# A nanobody against the helical surface of a DUF3303 protein

The nanobody described here covers a helical surface on a DUF3303 domain-containing protein from Alphaproteobacteria. Isoleucine, valine, tryptophan and alanine side chains give this surface some hydrophobic character, while threonine, glutamine and charged residues offer polar partners. Every structure discussed, and every gain, loss or absence of change, is estimated by computation rather than measured.

Target sequence: MRMMMRFSIPVERGNEAFEDGTLGQVIQTVITETKAEAAYFMLEGGERTGYIFFDLEDVALLPKWNEIMFAALDAAIDVVPALTFDDLKRGLSS

Starting nanobody sequence: QVQLVESGGGLVQVGGSLRLSCVVSGSVSRFGIMGWYRQAPGKRREMVADIIGDFGPKYAGSVKGRFTISRDNAKKTSYLQMNNVKPEDTGVYYCRLVDGRTYWGQGTQVTVSS

Predicted starting complex, target first:
């Protein structure tokens, strides 16, 4: 199932993690392990924010990725299904 | 409060083996990062090995196949098994924990002699 994971990192923790290399290390690991089809990085509410799109084959994988981001980056995380336009059209068809 | 205590450093002959240990005191998550870094004289501290959450270990290219990192969560201990050591492995080895913050041990000296 195609999912979108949005994460945001508090400014202070993000600064610390950037300086000691943890920020890049954790983000690269999550992108690799999710086999992300796309990843975008931006600022929201003044905080470092990422959007990762991937195919979730087993929901039990979510705690593995999310708990690393919680523990290493103090991240706030949202995970929701993501639809392409074709997916949306299929869902609206009878 | 989180504290890291390294042990097992010392003098080892080229081609020999040494096992480093790092005991973590305090409350820690099993999903943190536990790792080992080293600093040779006149060089920057570099990554040697990391265990990131439940994923398999990652190694610097210079130690892959010779060093093994492991973790005992019940004992809150990280191990670095150093096999077939080389002169370039000489340095101070630091235990690293990332769990809410990054914590470092004080380091243990490893000296490889010919």

Residues are numbered sequentially along each chain, not by an antibody scheme. In the starting model, the binder's CDR1 loop rests Phe31 against target Glu67. In CDR2, Asp50 hydrogen-bonds to target Gln25, while Ile52 and Phe55 meet at target Ile68. CDR3 contributes Arg96, Val98, Gly100 and Thr102. Each design is made from the best binder so far, called the parent sequence, and is compared with it.

## The CDR2 contact patch and neighbouring CDR1

Histidine in place of Phe55 ranks lower than the starting sequence. The phenylalanine lies against target Thr29, Glu33, Trp65 and Ile68, whereas the histidine design cannot be placed reliably on the target. A more polar ring may be a poor match for this partly hydrophobic patch.

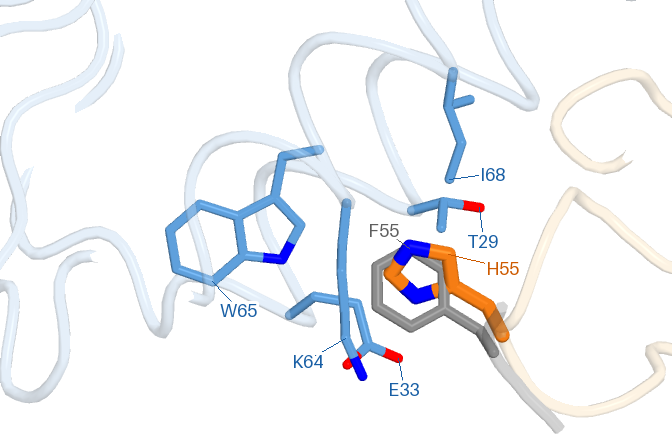
Histidine in place of Phe55, with the old side chain in gray, the new one in orange, and target Thr29, Glu33, Lys64, Trp65 and Ile68 in blue. In every panel, a dashed line is a polar contact in that particular model; only those that persist from model to model count as bonds in the text.

Methionine in place of Ser29 is predicted to be tolerated, without benefit, and is not kept. Serine only grazes target Ala71, and methionine finds no lasting partner. Binder Ile33 gains contact with target Gln25, but the ranking hardly moves.

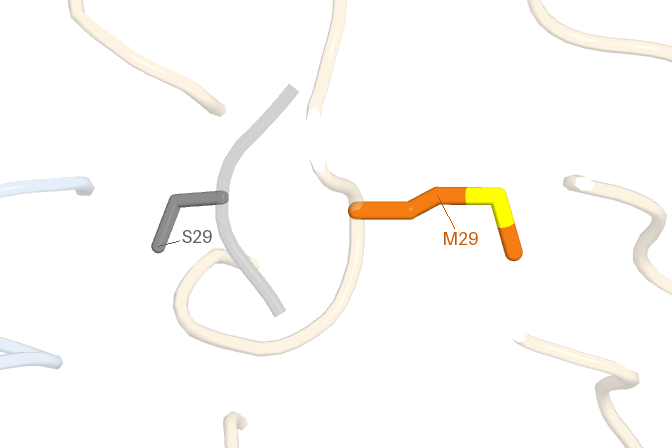
Methionine in place of Ser29, with the old binder laid onto the new pose and no target residue near enough to draw.

Arginine in place of Asp50 is predicted to weaken binding. Aspartate hydrogen-bonds to target Gln25, and the arginine design yields no dependable model of the complex. A longer side chain of opposite charge probably cannot reproduce that close polar contact.

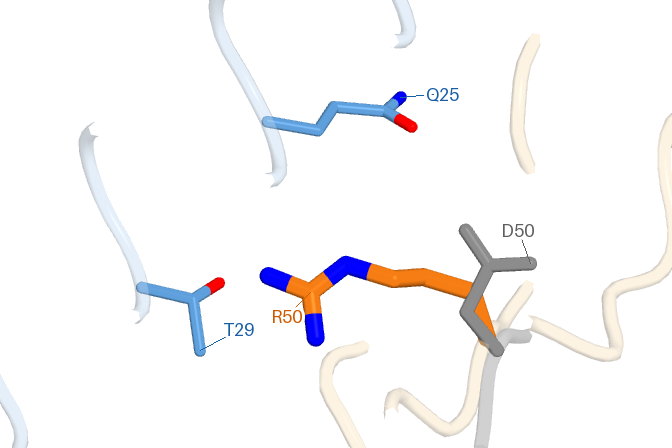
Arginine in place of Asp50, beside target Gln25 and Thr29.

With asparagine in place of Gly53, the design ranks lower. Glycine makes only marginal contact with target Ile68, and the variant's position on the target is uncertain. The loop may need glycine's small size or backbone freedom.

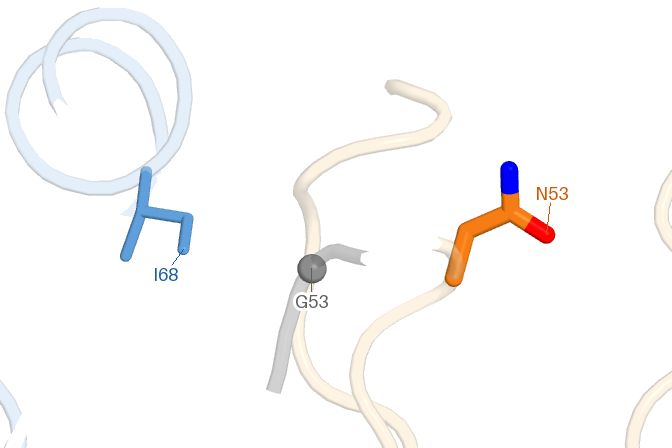
Asparagine in place of Gly53, with the variant laid onto the earlier pose near target Ile68.

Phenylalanine in place of Ile33, combined with valine in place of Ile52, is predicted to be damaging. In the parent sequence, Ile33 skims target Thr22, Gln25, Val26 and Ala72, and Ile52 rests on target Gln25 and Ile68. No convincing arrangement emerges for the variant. Crowding by the new ring is plausible, although this design does not separate the two edits.

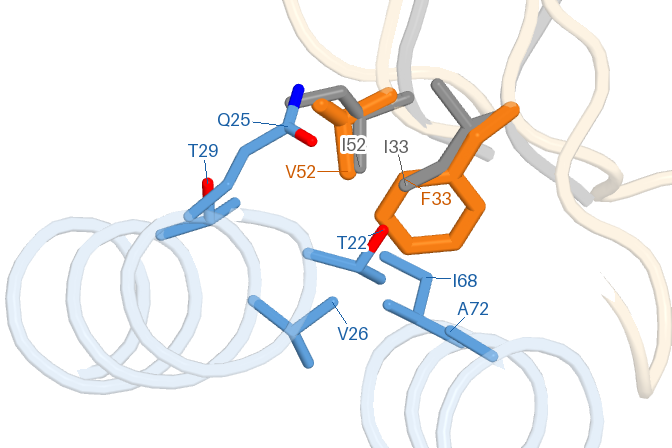
Phenylalanine in place of Ile33 and valine in place of Ile52, with target Thr22, Gln25, Val26, Thr29, Ile68 and Ala72.

## CDR3 and position 55 of CDR2

Lysine in place of Arg96 and histidine in place of Arg101 together leave the ranking about level, so the starting sequence remains the parent. Lysine keeps arginine's hydrogen bond to target Thr22 but loses the one to target Gln25. At binder position 101, a glancing contact with target Arg13 gives way to a hydrogen bond with target Glu16. The loss and the gain may offset each other.

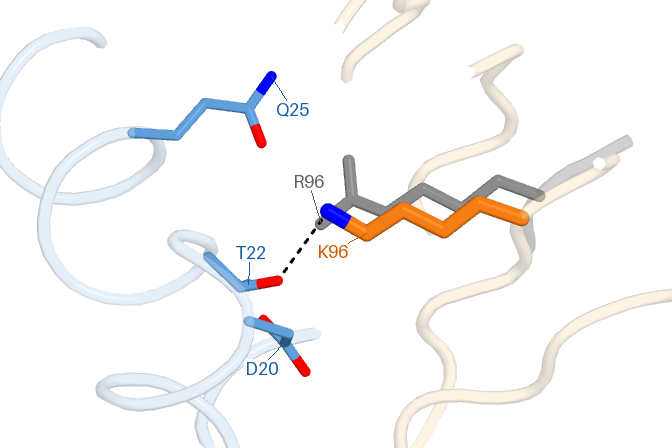
Lysine in place of Arg96, near target Asp20, Thr22 and Gln25.

Leucine in place of Phe55 is predicted to strengthen binding, and this design becomes the parent sequence. Leucine retains packing against target Glu33 and Ile68 while giving up target Thr29 and Trp65. The shorter reach does not itself explain the gain, but a compact nonpolar side chain may fit here more comfortably than either ring.

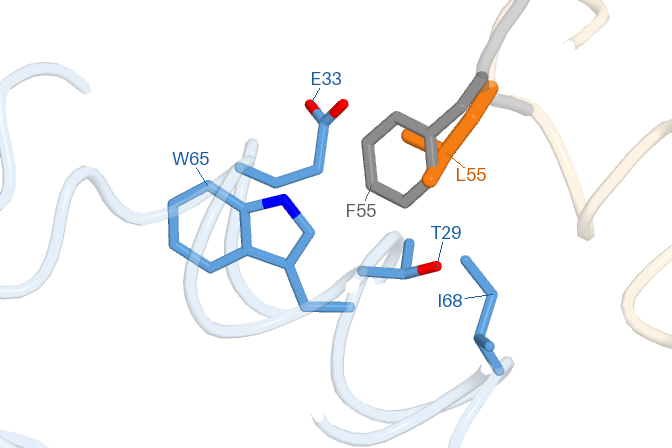
Leucine in place of Phe55, with target Thr29, Glu33, Trp65 and Ile68.

A design carrying tyrosine in place of Asp99 and arginine in place of Gly100 ranks higher, and both edits are carried forward. Tyrosine settles against target Ala71, which aspartate scarcely reaches. Arginine preserves glycine's main-chain hydrogen bond with that alanine and shows a backbone hydrogen bond to target Arg13, also seen in the starting model. Covering a methyl group with an aromatic ring is chemically reasonable, but neither edit can be credited alone.

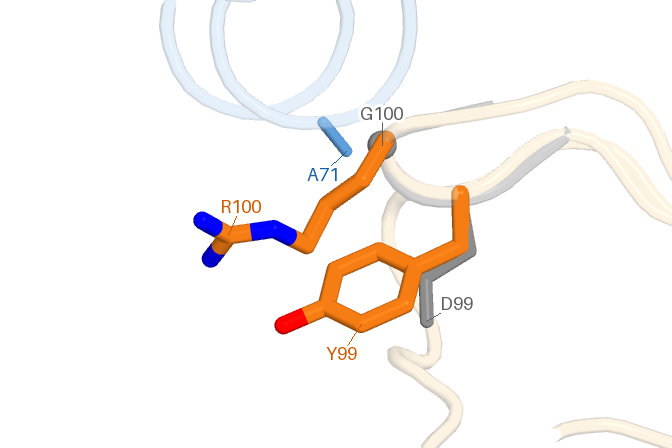
Tyrosine in place of Asp99 and arginine in place of Gly100, beside target Ala71.

## Contacts with the target's glutamates

Methionine in place of Phe31 ranks lower. The ring packs against target Glu67, whereas methionine holds no stable contact. Salt bridges appear from binder Arg30 to target Glu67 and from binder Arg100 to target Asp74, but they apparently do not compensate.

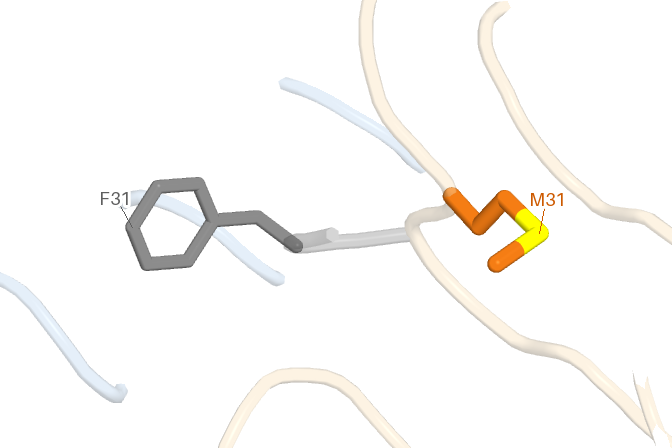
Methionine in place of Phe31, with the old binder laid onto the new pose and no target residue within drawing range.

Valine in place of Phe31, together with leucine in place of Arg101, is predicted to be severely damaging. Valine merely brushes target Ala71, leaving binder Arg30 to lie against target Glu67. Leucine loses the packing and salt bridge that arginine makes with target Glu16 in the parent sequence, and binder Tyr99 no longer rests on target Ala71. The large decline may reflect disruption of both loops at once.

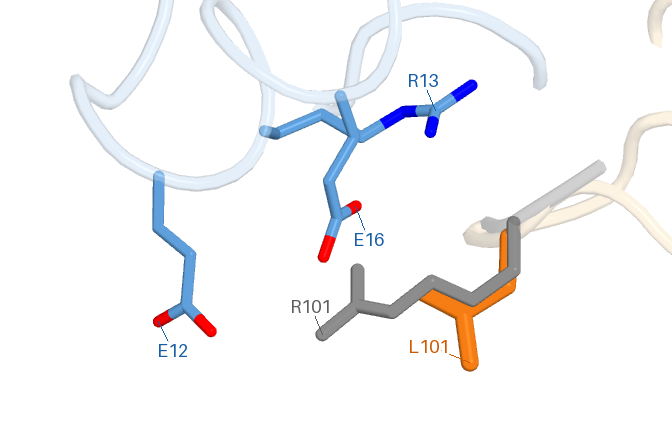
Leucine in place of Arg101, near target Glu12, Arg13 and Glu16.

Serine in place of Phe31 is predicted to weaken binding. Like phenylalanine, it packs against target Glu67, so the contacts alone do not explain the decline. Read alongside the other edits here, the result suggests that a broad aromatic face matters more than simply reaching the glutamate.

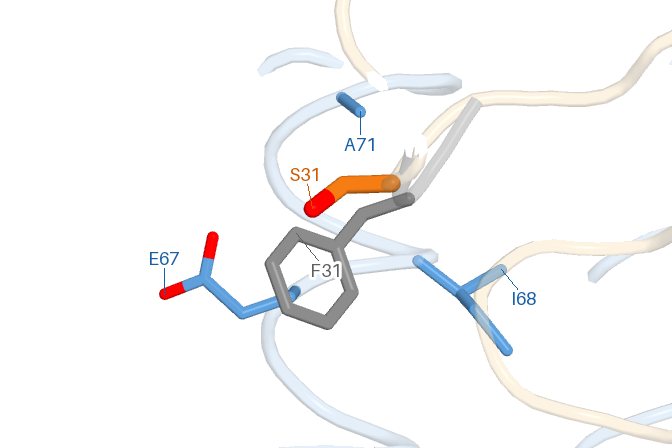
Serine in place of Phe31, with target Glu67, Ile68 and Ala71.

## Packing around target Ala72 and Ile68

With isoleucine in place of Val98, the design ranks far lower. Valine sits against target Ala72, and isoleucine contacts target Thr22 as well, while the hydrogen bond from binder Arg96 to that threonine disappears. The extra carbon probably crowds a closely fitted site and displaces a useful polar interaction.

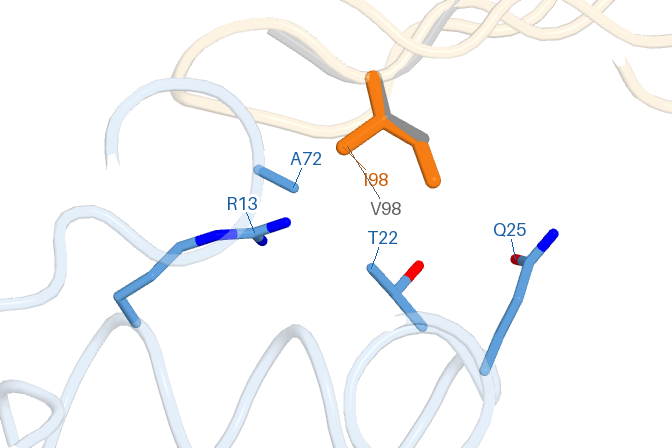
Isoleucine in place of Val98, among target Arg13, Thr22, Gln25 and Ala72.

Methionine in place of Gly53 is predicted to be damaging. It packs against target Lys64 and Ile68, where glycine offers almost nothing, and binder Asp54 gains a salt bridge to that lysine. However, binder Ile52 loses its packing on target Gln25, as does binder Leu55 on target Ile68. As with asparagine, a side chain here seems to disturb the seating of the loop.

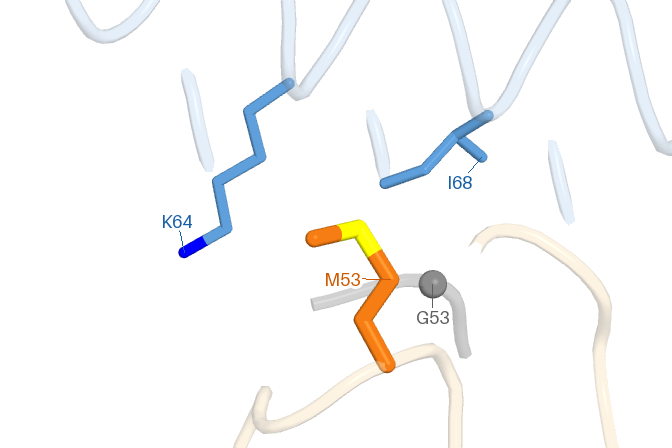
Methionine in place of Gly53, beside target Lys64 and Ile68.

Valine in place of Ile52 and phenylalanine in place of Tyr99 are jointly predicted to be tolerated, and the parent sequence is unchanged. Valine keeps contact with target Ile68 but not with target Gln25 or Thr29. Phenylalanine covers target Ala71 as tyrosine does, which suggests that this contact does not need the hydroxyl group.

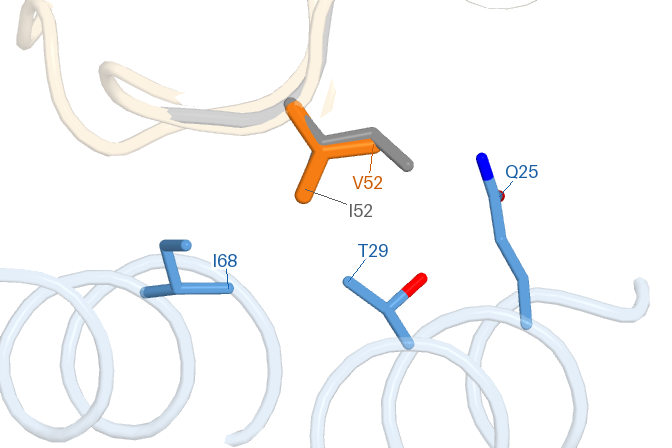
Valine in place of Ile52, with target Gln25, Thr29 and Ile68.

Leucine in place of Ile52 is predicted to be advantageous and enters the parent sequence. It packs against target Thr29 and Ile68, without isoleucine's contact with target Gln25 in this model. No new partner accounts for the improvement. Since the two residues are isomers, branching farther from the backbone may simply suit the surface better.

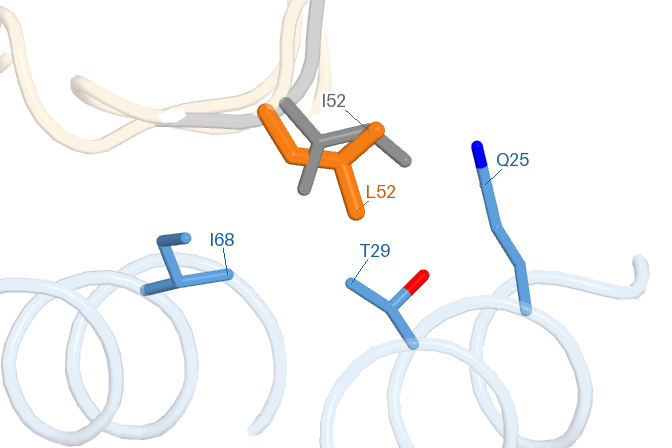
Leucine in place of Ile52, with target Gln25, Thr29 and Ile68.

Phenylalanine in place of Leu55, restoring the starting residue, ranks lower. The ring adds target Thr29, Lys64 and Trp65 to leucine's partners, and binder Asp54 comes to rest against that lysine, but binder Thr102 loses its hydrogen bond to target Thr22. Leucine is thus favored in two sequence backgrounds despite touching less of the target.

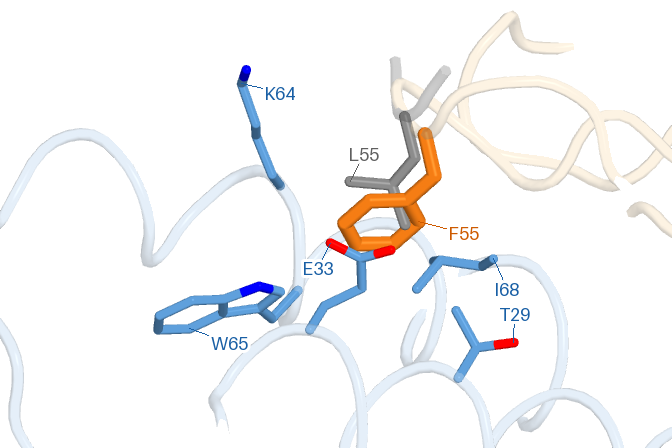
Phenylalanine in place of Leu55, with target Thr29, Glu33, Lys64, Trp65 and Ile68.

## CDR1 and its neighbouring loops

Serine in place of Gly32, paired with histidine in place of Thr102, is predicted to strengthen binding, and both edits are retained. Glycine lightly touches target Ala71, while serine has no persistent target contact. Histidine packs against target Asp20, replacing threonine's hydrogen bonds to target Asp20 and Thr22. These contacts do not clearly explain the gain, which could come from either edit or both.

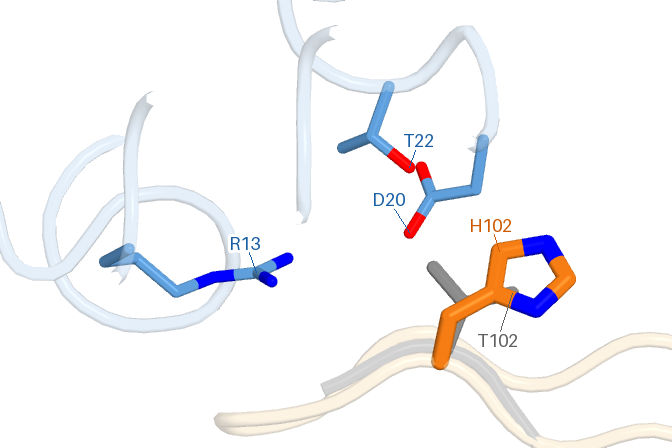
Histidine in place of Thr102, near target Arg13, Asp20 and Thr22.

A design with lysine in place of Phe31 and phenylalanine in place of Leu52 ranks far lower. In the parent sequence, Phe31 meets target Glu67 and Leu52 meets target Gln25, Thr29 and Ile68, but the variant has no trustworthy placement. Loss of the CDR1 ring, excess bulk in CDR2, or both may be responsible.

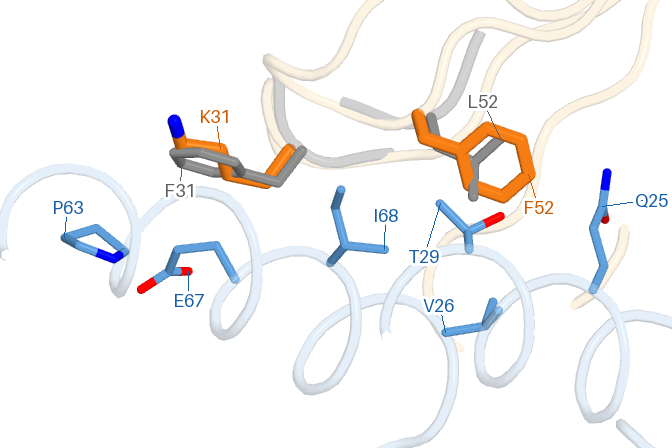
Lysine in place of Phe31 and phenylalanine in place of Leu52, with target Gln25, Val26, Thr29, Pro63, Glu67 and Ile68.

## The interface as a whole

The best design carries Ser32, Leu52, Leu55, Tyr99, Arg100 and His102. It ranks far higher than the starting nanobody, and its interface is predicted with moderate confidence.

Final nanobody sequence: QVQLVESGGGLVQVGGSLRLSCVVSGSVSRFSIMGWYRQAPGKRREMVADILGDLGPKYAGSVKGRFTISRDNAKKTSYLQMNNVKPEDTGVYYCRLVYRRHYWGQGTQVTVSS

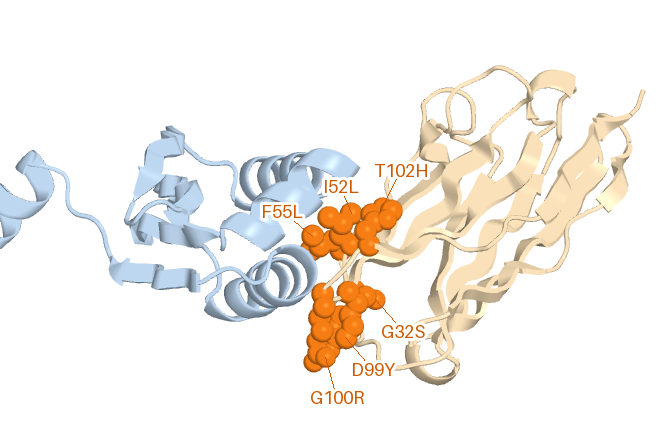
The whole final complex, with the target in pale blue, the binder in pale orange and the side chains that differ from the start as orange spheres.

The predictions favor a binder that covers target Ile68 with medium-sized aliphatic side chains, preferably leucine at positions 52 and 55, and keeps glycine at 53. They favor phenylalanine at 31 against target Glu67, valine at 98 against target Ala72, and probably an aromatic ring at 99 over target Ala71.

Polar contacts surround this packing in the favored model. Binder Asp50 hydrogen-bonds to target Gln25, binder Arg96 to target Thr22 and Gln25, and the backbone of binder Arg100 to target Arg13 and Ala71. Binder Asp54 and Arg101 form salt bridges with target Lys64 and Glu16, respectively, and binder His102 lies against target Asp20. The gains from Tyr99 with Arg100, and from Ser32 with His102, are supported only as pairs.

The predictions argue against replacing binder Phe31 or Gly53, introducing arginine at 50, placing a ring at 55 or enlarging Val98. On this surface, a bigger side chain that reaches more of the target tends to rank lower when it costs an existing contact elsewhere.